The site on the bacterial sulfur carrier protein ThiS poses a mixed chemical problem. Aromatic and aliphatic side chains lie beside charged groups and exposed backbone, so a binder has to cover greasy surface without leaving polar atoms stranded. The binder here is a nanobody, numbered sequentially along its chain rather than by an antibody scheme.

Target sequence: MIELTVNGTPKPLPAPCVLRKALDELGFQGRHFAVAINGRFVPRHQYEAFHIEGGEALEVLSPMQGG

Starting nanobody: QVQLQESGGGLVQAGGSLRLSCAASGNISSILVVGWYRQAPGKERELVASILSNGRTYYADSVKGRFTISRDNAKNTVYLQMNSLKPEDTAVYYCAAIDMDKGSGRISRPEAYDYWGQGTQVTVSS

Backbone model:
Amino acid sequence: MIELTVNGTPKPLPAPCVLRKALDELGFQGRHFAVAINGRFVPRHQYEAFHIEGGEALEVLSPMQGG
Amino acid sequence: QVQLQESGGGLVQAGGSLRLSCAASGNISSILVVGWYRQAPGKERELVASILSNGRTYYADSVKGRFTISRDNAKNTVYLQMNSLKPEDTAVYYCAAIDMDKGSGRISRPEAYDYWGQGTQVTVSS
């Protein structure tokens, strides 16, 4: 088990994995979001290469409402 | 195109308060982050506060406890409430936004921001 924060909330994952698999495990499907890790955006083409090891702060961001 | 328009700047005595507004218009449907930056003469532009589309906020250490960033979705406007102002807060304040289609870089760095307002001057007299 590893732990990271997702939009400010602690969430567990079974094991270290690439960002794409982490997003799938966390229930983030589709293309209507962007991801920042520890304050840095990860381009979508890098989701299969960016490794999640535990302790990261993920911001999974969809466009602001009201605009 | 997204247009950002700052307002609310001015001259204020130390210890006073101002509220800055950043009104967004245009194709704003893909905005993920709105931030306030400031630049004093001879200094680099620095992040003051940011608000993410998920509602989370971030503040520079120098303004924590004094400044509050907030958003009014109905008006497409982000506010910076600045309390307990100090002469060191004197700067041009810029509103900036990150677009989902171009999101790259660090949220705390100006290079990540796709749209910028023209700036509003805040002057804090001692």

All structures and effects on binding are computed predictions, not measurements. In the starting model, CDR1 lies along target residues L61 to M64 and reaches target F41, CDR2 gathers around target N7 and E59, and CDR3 runs beside target G39 to F41. Every mutation is in the binder and is made on the running best, initially the starting sequence.

Trial 1. If S53R/R106K is introduced, the predicted verdict for binding is impairment. In CDR2, S53 hydrogen-bonds to the backbone of target S62 and touches M64, whereas arginine only rests against target P63. The backbone hydrogen bond between binder I31 and target M64 also disappears. In CDR3, lysine sits beside target R40 much as arginine does, so position 53 is the likelier cause, though the pair is not separated.

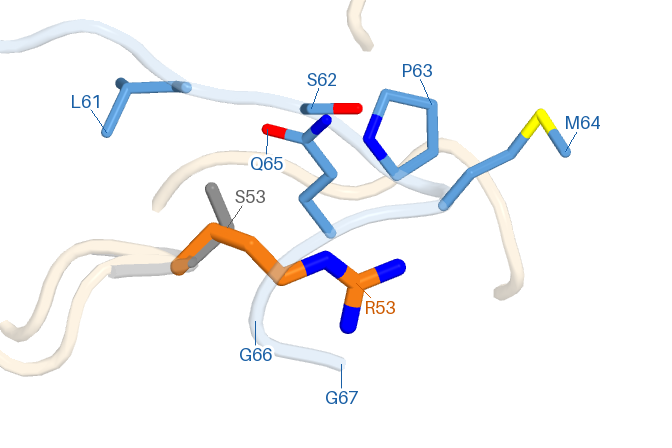
S53R near target S62, P63 and M64, with the old side chain in gray, the new one in orange and target residues in blue. Each close-up shows one of several predicted models, with close polar atoms joined by dashes; the text follows the consensus of the predictions, so the two can differ.

Trial 2. The G103A variant looks, in the model, like a better binder than the running best. Glycine at this CDR3 position only grazes target F41, while alanine sits against it. The added methyl group probably covers a little more of the aromatic ring at little steric cost. G103A is carried forward.

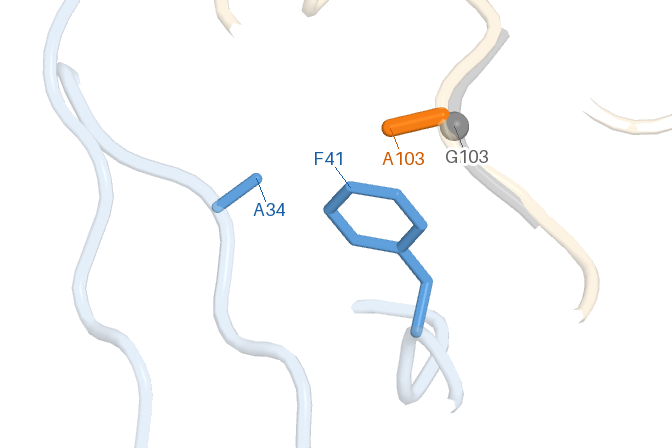
G103A with target A34 and F41.

Trial 3. The G105P variant's predicted affinity for the target is much lower than that of the running best. This CDR3 position makes a backbone hydrogen bond with target F41 both before and after, so the contacts do not explain the drop. Proline may restrict a backbone that needs glycine's freedom.

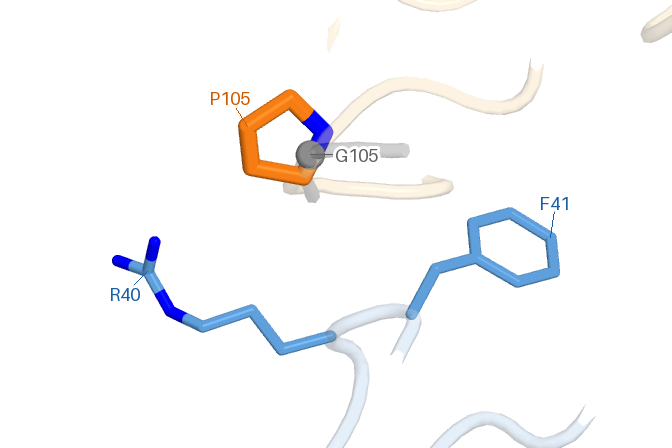
G105P with target R40 and F41.

Trial 4. The thing to know about G105W is that it is predicted to weaken the interaction greatly. The backbone bond to target F41 again survives, and the indole gains no contact. Since two very different replacements fare badly, the loop plausibly needs either a conformation that favors glycine or the room left by having no side chain.

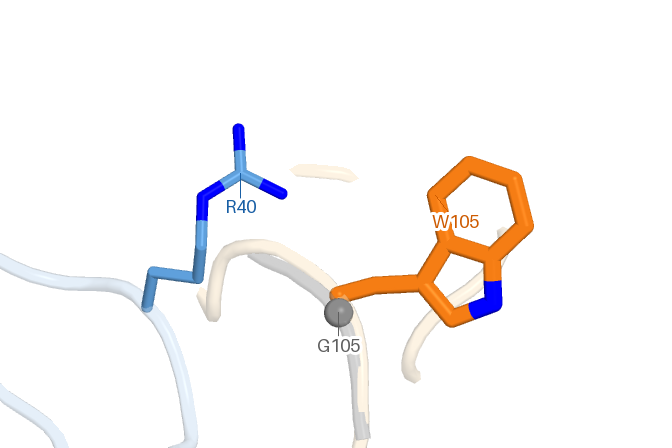
G105W beside target R40.

Trial 5. Against the target, the I28D/I98L variant is expected to perform on par with the running best. In CDR1, aspartate gives up the contact that I28 makes with target Q65. In CDR3, leucine takes over from I98 against target F41. The Q65 contact seems dispensable and the aliphatic swap tolerable, unless their effects cancel. Neither is kept.

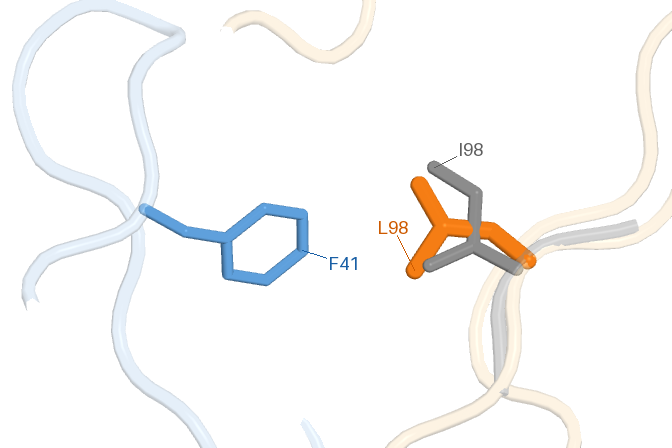
I98L with target F41.

Trial 6. Taken on its own, N54G appears to disfavor binding in the model. The CDR2 asparagine hydrogen-bonds to target N7 and E59 and lies against L61, while glycine keeps no lasting contact. An amide can both donate and accept hydrogen bonds, which likely suits this polar patch.

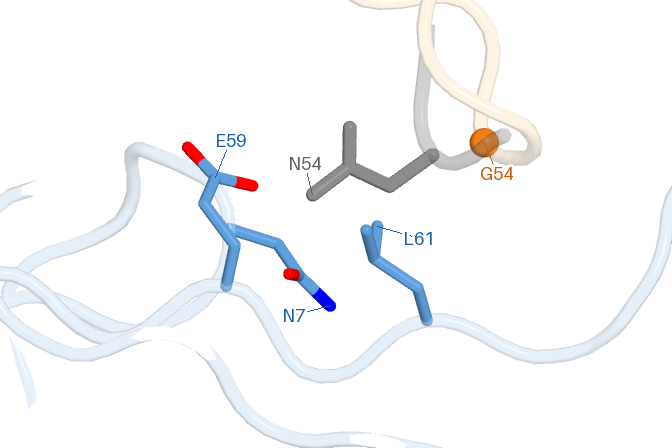
N54G with target N7, E59 and L61.

Trial 7. If L52R/G105M is introduced, the computed verdict is severe impairment. The complex cannot be placed reliably, so there are no new contacts to read. Beforehand, L52 in CDR2 rests against target E59 and L61, and G105 bonds to the backbone of target F41. Losing the glycine could be enough, given the earlier trials, so the arginine cannot be judged separately.

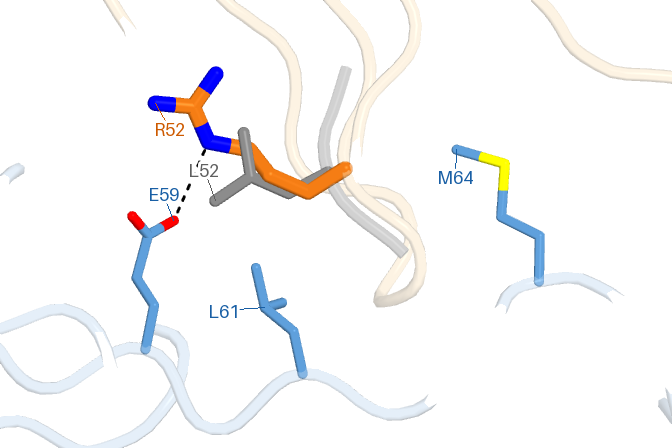
L52R with target E59, L61 and M64.

Trial 8. The S29F/S30H variant looks like a better predicted binder than the running best. Both CDR1 serines only brush the target, near P63. Phenylalanine now lays its ring against target Q65, while histidine remains marginal. The added surface at position 29 is a plausible source of the gain, but neither mutation is tested alone. Both are carried forward.

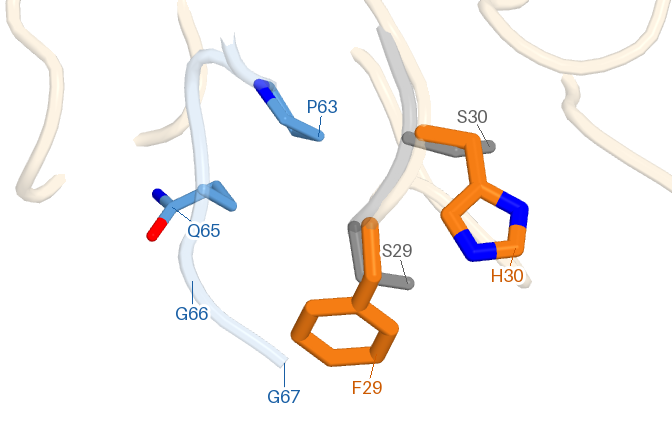
S29F/S30H with target P63, Q65 and G66.

Trial 9. Seemingly, the L52V/I107D variant's modelled affinity is lower than that of the running best. The shorter valine still reaches target L61 but no longer E59. In CDR3, aspartate loses the backbone hydrogen bond that I107 makes with target G39, along with most of its contact with F41. Binder N54 also lets go of target N7. A carboxylate is a poor partner for an aromatic face, though either mutation could contribute.

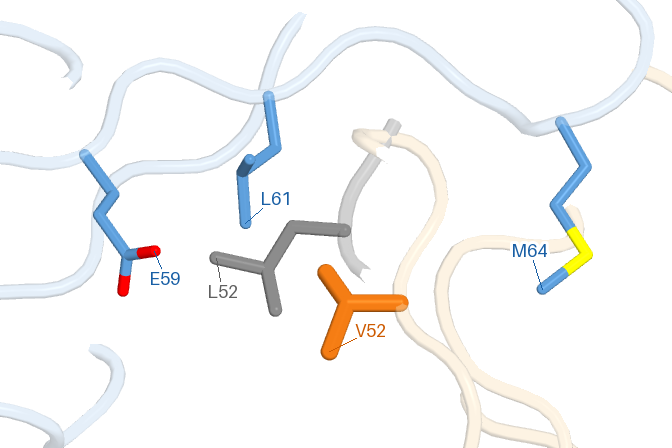
L52V with target E59, L61 and M64.

Trial 10. The thing to know about S53Y is that it sharply weakens the predicted interaction. Tyrosine spreads over target S62, P63 and M64, trading serine's hydrogen bond to the S62 backbone for one to the M64 backbone. Meanwhile binder I31 and V34 lose target M64, and binder F29 loses target Q65. The bulky ring seems to make its own contacts at the expense of CDR1.

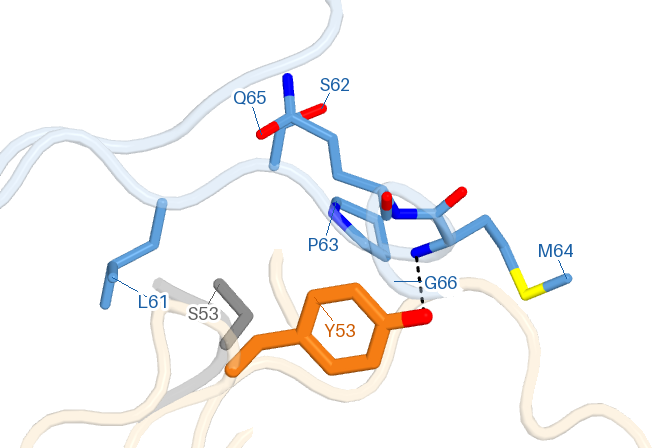
S53Y with target S62, P63, M64 and Q65.

Trial 11. Against the target, the I28H/R56P variant is predicted to perform far worse than the running best. Histidine turns the contact with target Q65 into a hydrogen bond. Proline, in CDR2, gives up the salt bridge from R56 to target E59 and the contacts with N7 and G8. That loss, perhaps with a distorted loop, is the more likely explanation.

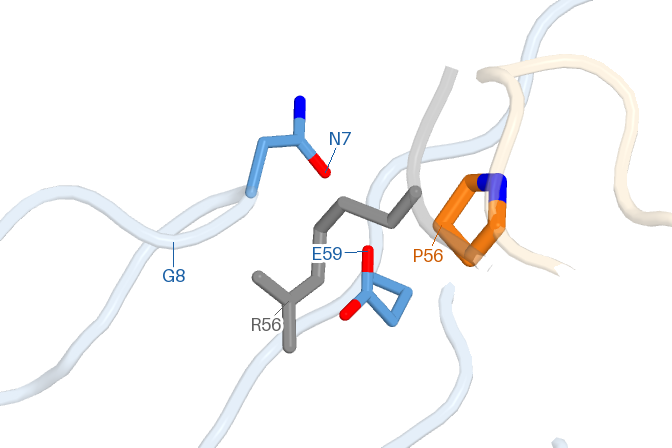
R56P with target N7, G8 and E59.

Trial 12. Taken on its own, I51M appears binding-neutral in the model. Isoleucine and methionine at this CDR2 position both lie at the fringe of target M64, so the exchange seems to add no useful surface. It is not kept.

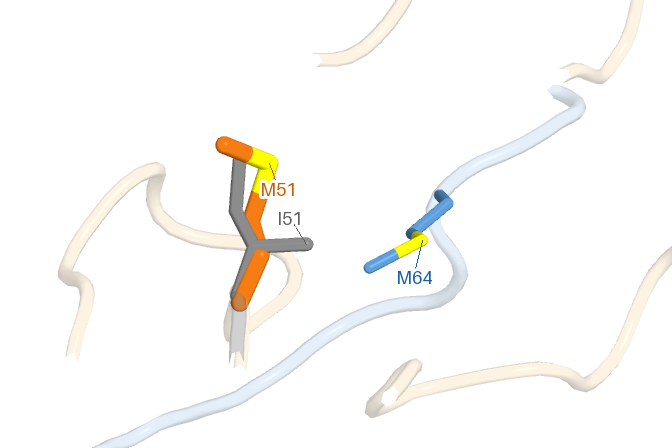
I51M with target M64.

Trial 13. If R56S is introduced, binding is expected to be impaired. Serine can hydrogen-bond to target E59, but the salt bridge and the contacts with target N7 and G8 are gone. Binder R106 also loses a hydrogen bond to the backbone of target N38. A short neutral donor apparently cannot replace arginine's charge and reach.

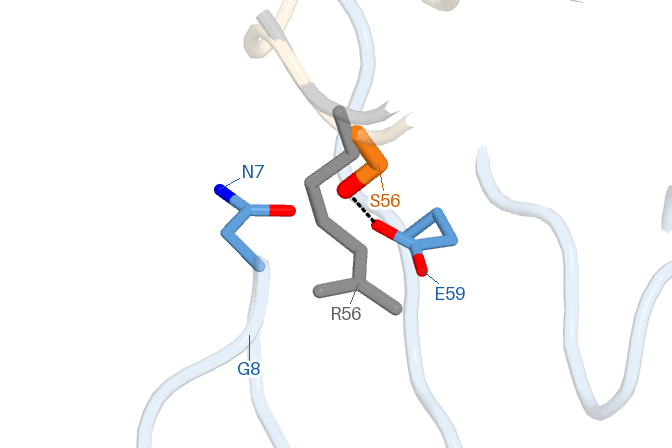
R56S with target N7, G8 and E59.

Trial 14. The L32I/I51F variant looks like a better binder than the running best, as modelled. In CDR1, isoleucine keeps leucine's contacts with target F41, L61, S62 and P63. Phenylalanine at position 51 settles against target M64, which isoleucine and methionine only approach, although binder R106 loses its bond to target N38. Aromatic rings pair well with methionine, which may explain the gain, but a better fit at position 32 could also contribute. Both mutations are carried forward.

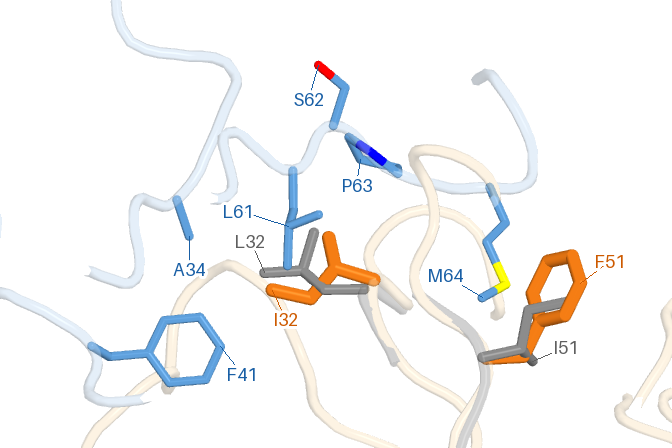
L32I/I51F with target F41, L61, S62, P63 and M64.

Trial 15. The S104P/I107L variant's computed affinity is lower than that of the running best. Leucine preserves the backbone bond to target G39 and the contact with F41. Proline, like serine, hardly reaches target F41, and binder D101 even gains a salt bridge to target R44. The contacts do not account for the result, though a proline next to G105 might strain CDR3.

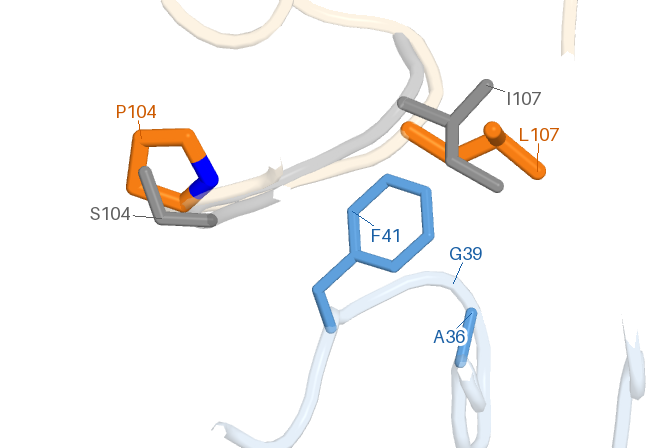
S104P/I107L with target A36, G39 and F41.

Trial 16. The thing to know about I32R/I98A is that it is expected to weaken the interaction severely. Arginine hydrogen-bonds to the backbone of target H32 and L61 but leaves F41, which the smaller alanine at position 98 still touches. Binder I31 loses its bond to target M64, and binder M100 loses target F33. Placing a charge in this nonpolar region while trimming a nearby side chain probably spoils the fit.

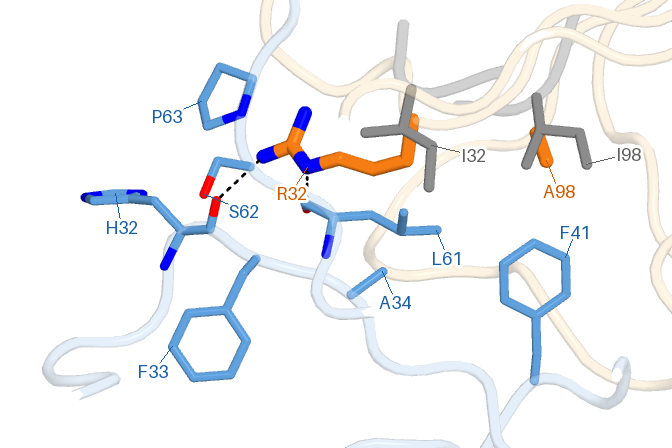
I32R/I98A with target H32, F33, F41 and L61.

Trial 17. Against the target, the F29M/A103Y variant performs far worse than the running best in the prediction. Methionine gives up the ring's close contact with target Q65. Tyrosine extends beyond target F41 to A34 and P43 and hydrogen-bonds to the V42 backbone. These extra contacts do not explain so large a drop; crowding at position 103 and lost surface at position 29 are both possible causes.

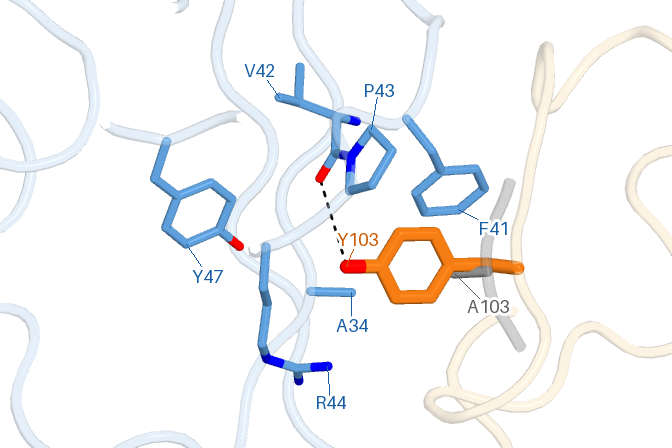
A103Y with target A34, F41, V42 and P43.

Trial 18. Taken as a pair, S53E/S104Y appears to disfavor modelled binding strongly. Tyrosine at position 104 stays as peripheral as serine. Glutamate bonds to the backbone of target M64 instead of S62, and binder I31 and V34 lose their hold on target M64. Every replacement tried at position 53 breaks the I31 bond, which suggests a size limit regardless of charge.

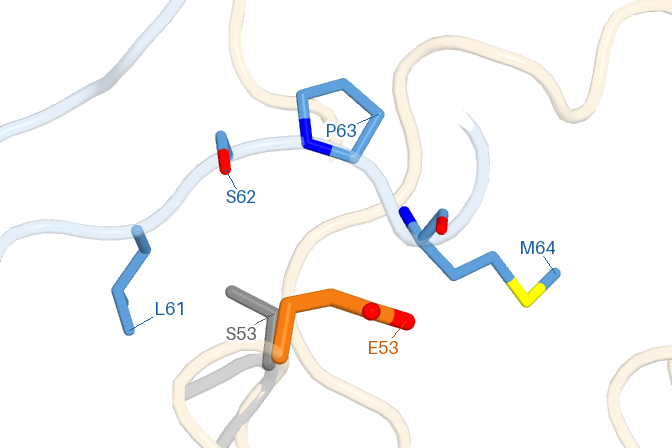
S53E with target S62, P63 and M64.

Trial 19. If R106S/I107L is introduced, the predicted verdict is essentially no change. Serine removes a positive charge beside target R40 but also most of the contact with it, and these effects may offset each other. Leucine keeps the backbone bond to target G39 and touches A36 and F41. Its apparent tolerance here points to S104P as the likelier problem in trial 15. The pair is not kept.

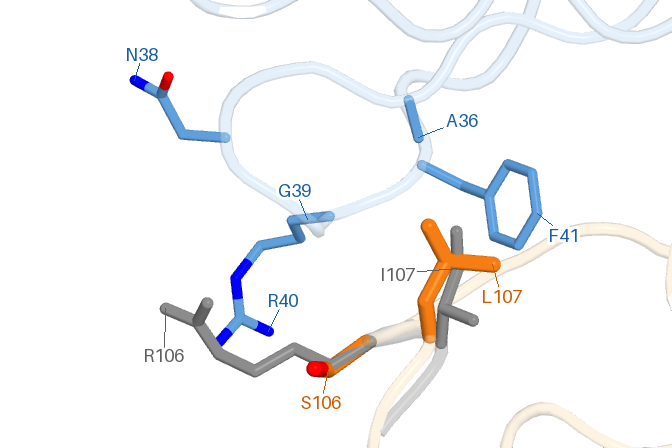
R106S/I107L with target A36, G39, R40 and F41.

The overall best is the design from trial 14, carrying S29F/S30H/L32I/I51F/G103A. It is predicted to bind far better than the starting nanobody, and its interface is modelled with confidence.

Final sequence: QVQLQESGGGLVQAGGSLRLSCAASGNIFHIIVVGWYRQAPGKERELVASFLSNGRTYYADSVKGRFTISRDNAKNTVYLQMNSLKPEDTAVYYCAAIDMDKASGRISRPEAYDYWGQGTQVTVSS

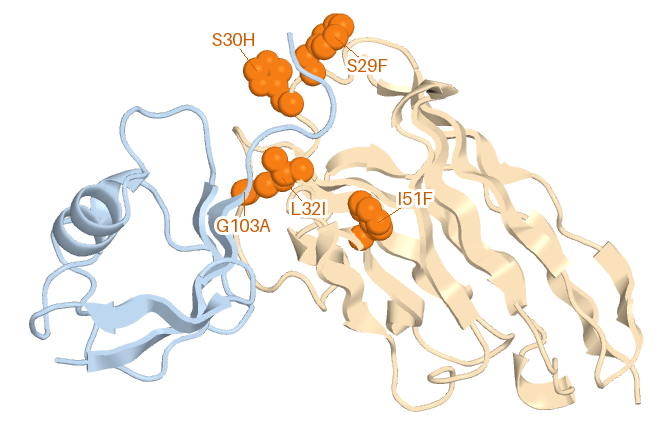
The whole final complex, with the target in pale blue, the binder in pale orange and side chains that differ from the start as orange spheres.

For this target, the predictions favor nonpolar cover over target F41, supplied by aliphatic side chains at binder positions 32, 98 and 107 and a small alanine at 103. They favor aromatic rings at binder 29 and 51, against target Q65 and M64, although each arrives with a second mutation. Around target N7 and E59, they favor binder N54 and R56 for hydrogen bonding and a salt bridge, with L52 and Y58 alongside.

The favored designs also keep the backbone hydrogen bonds from binder I31, G105 and I107 to target M64, F41 and G39, and retain the small serine at binder 53. The things to avoid are a larger side chain at 53, replacing G105 and shortening residues 54 or 56. On the weaker evidence of paired mutations, the predictions also argue against charges at 32 or 107, tyrosine at 103 and proline at 104.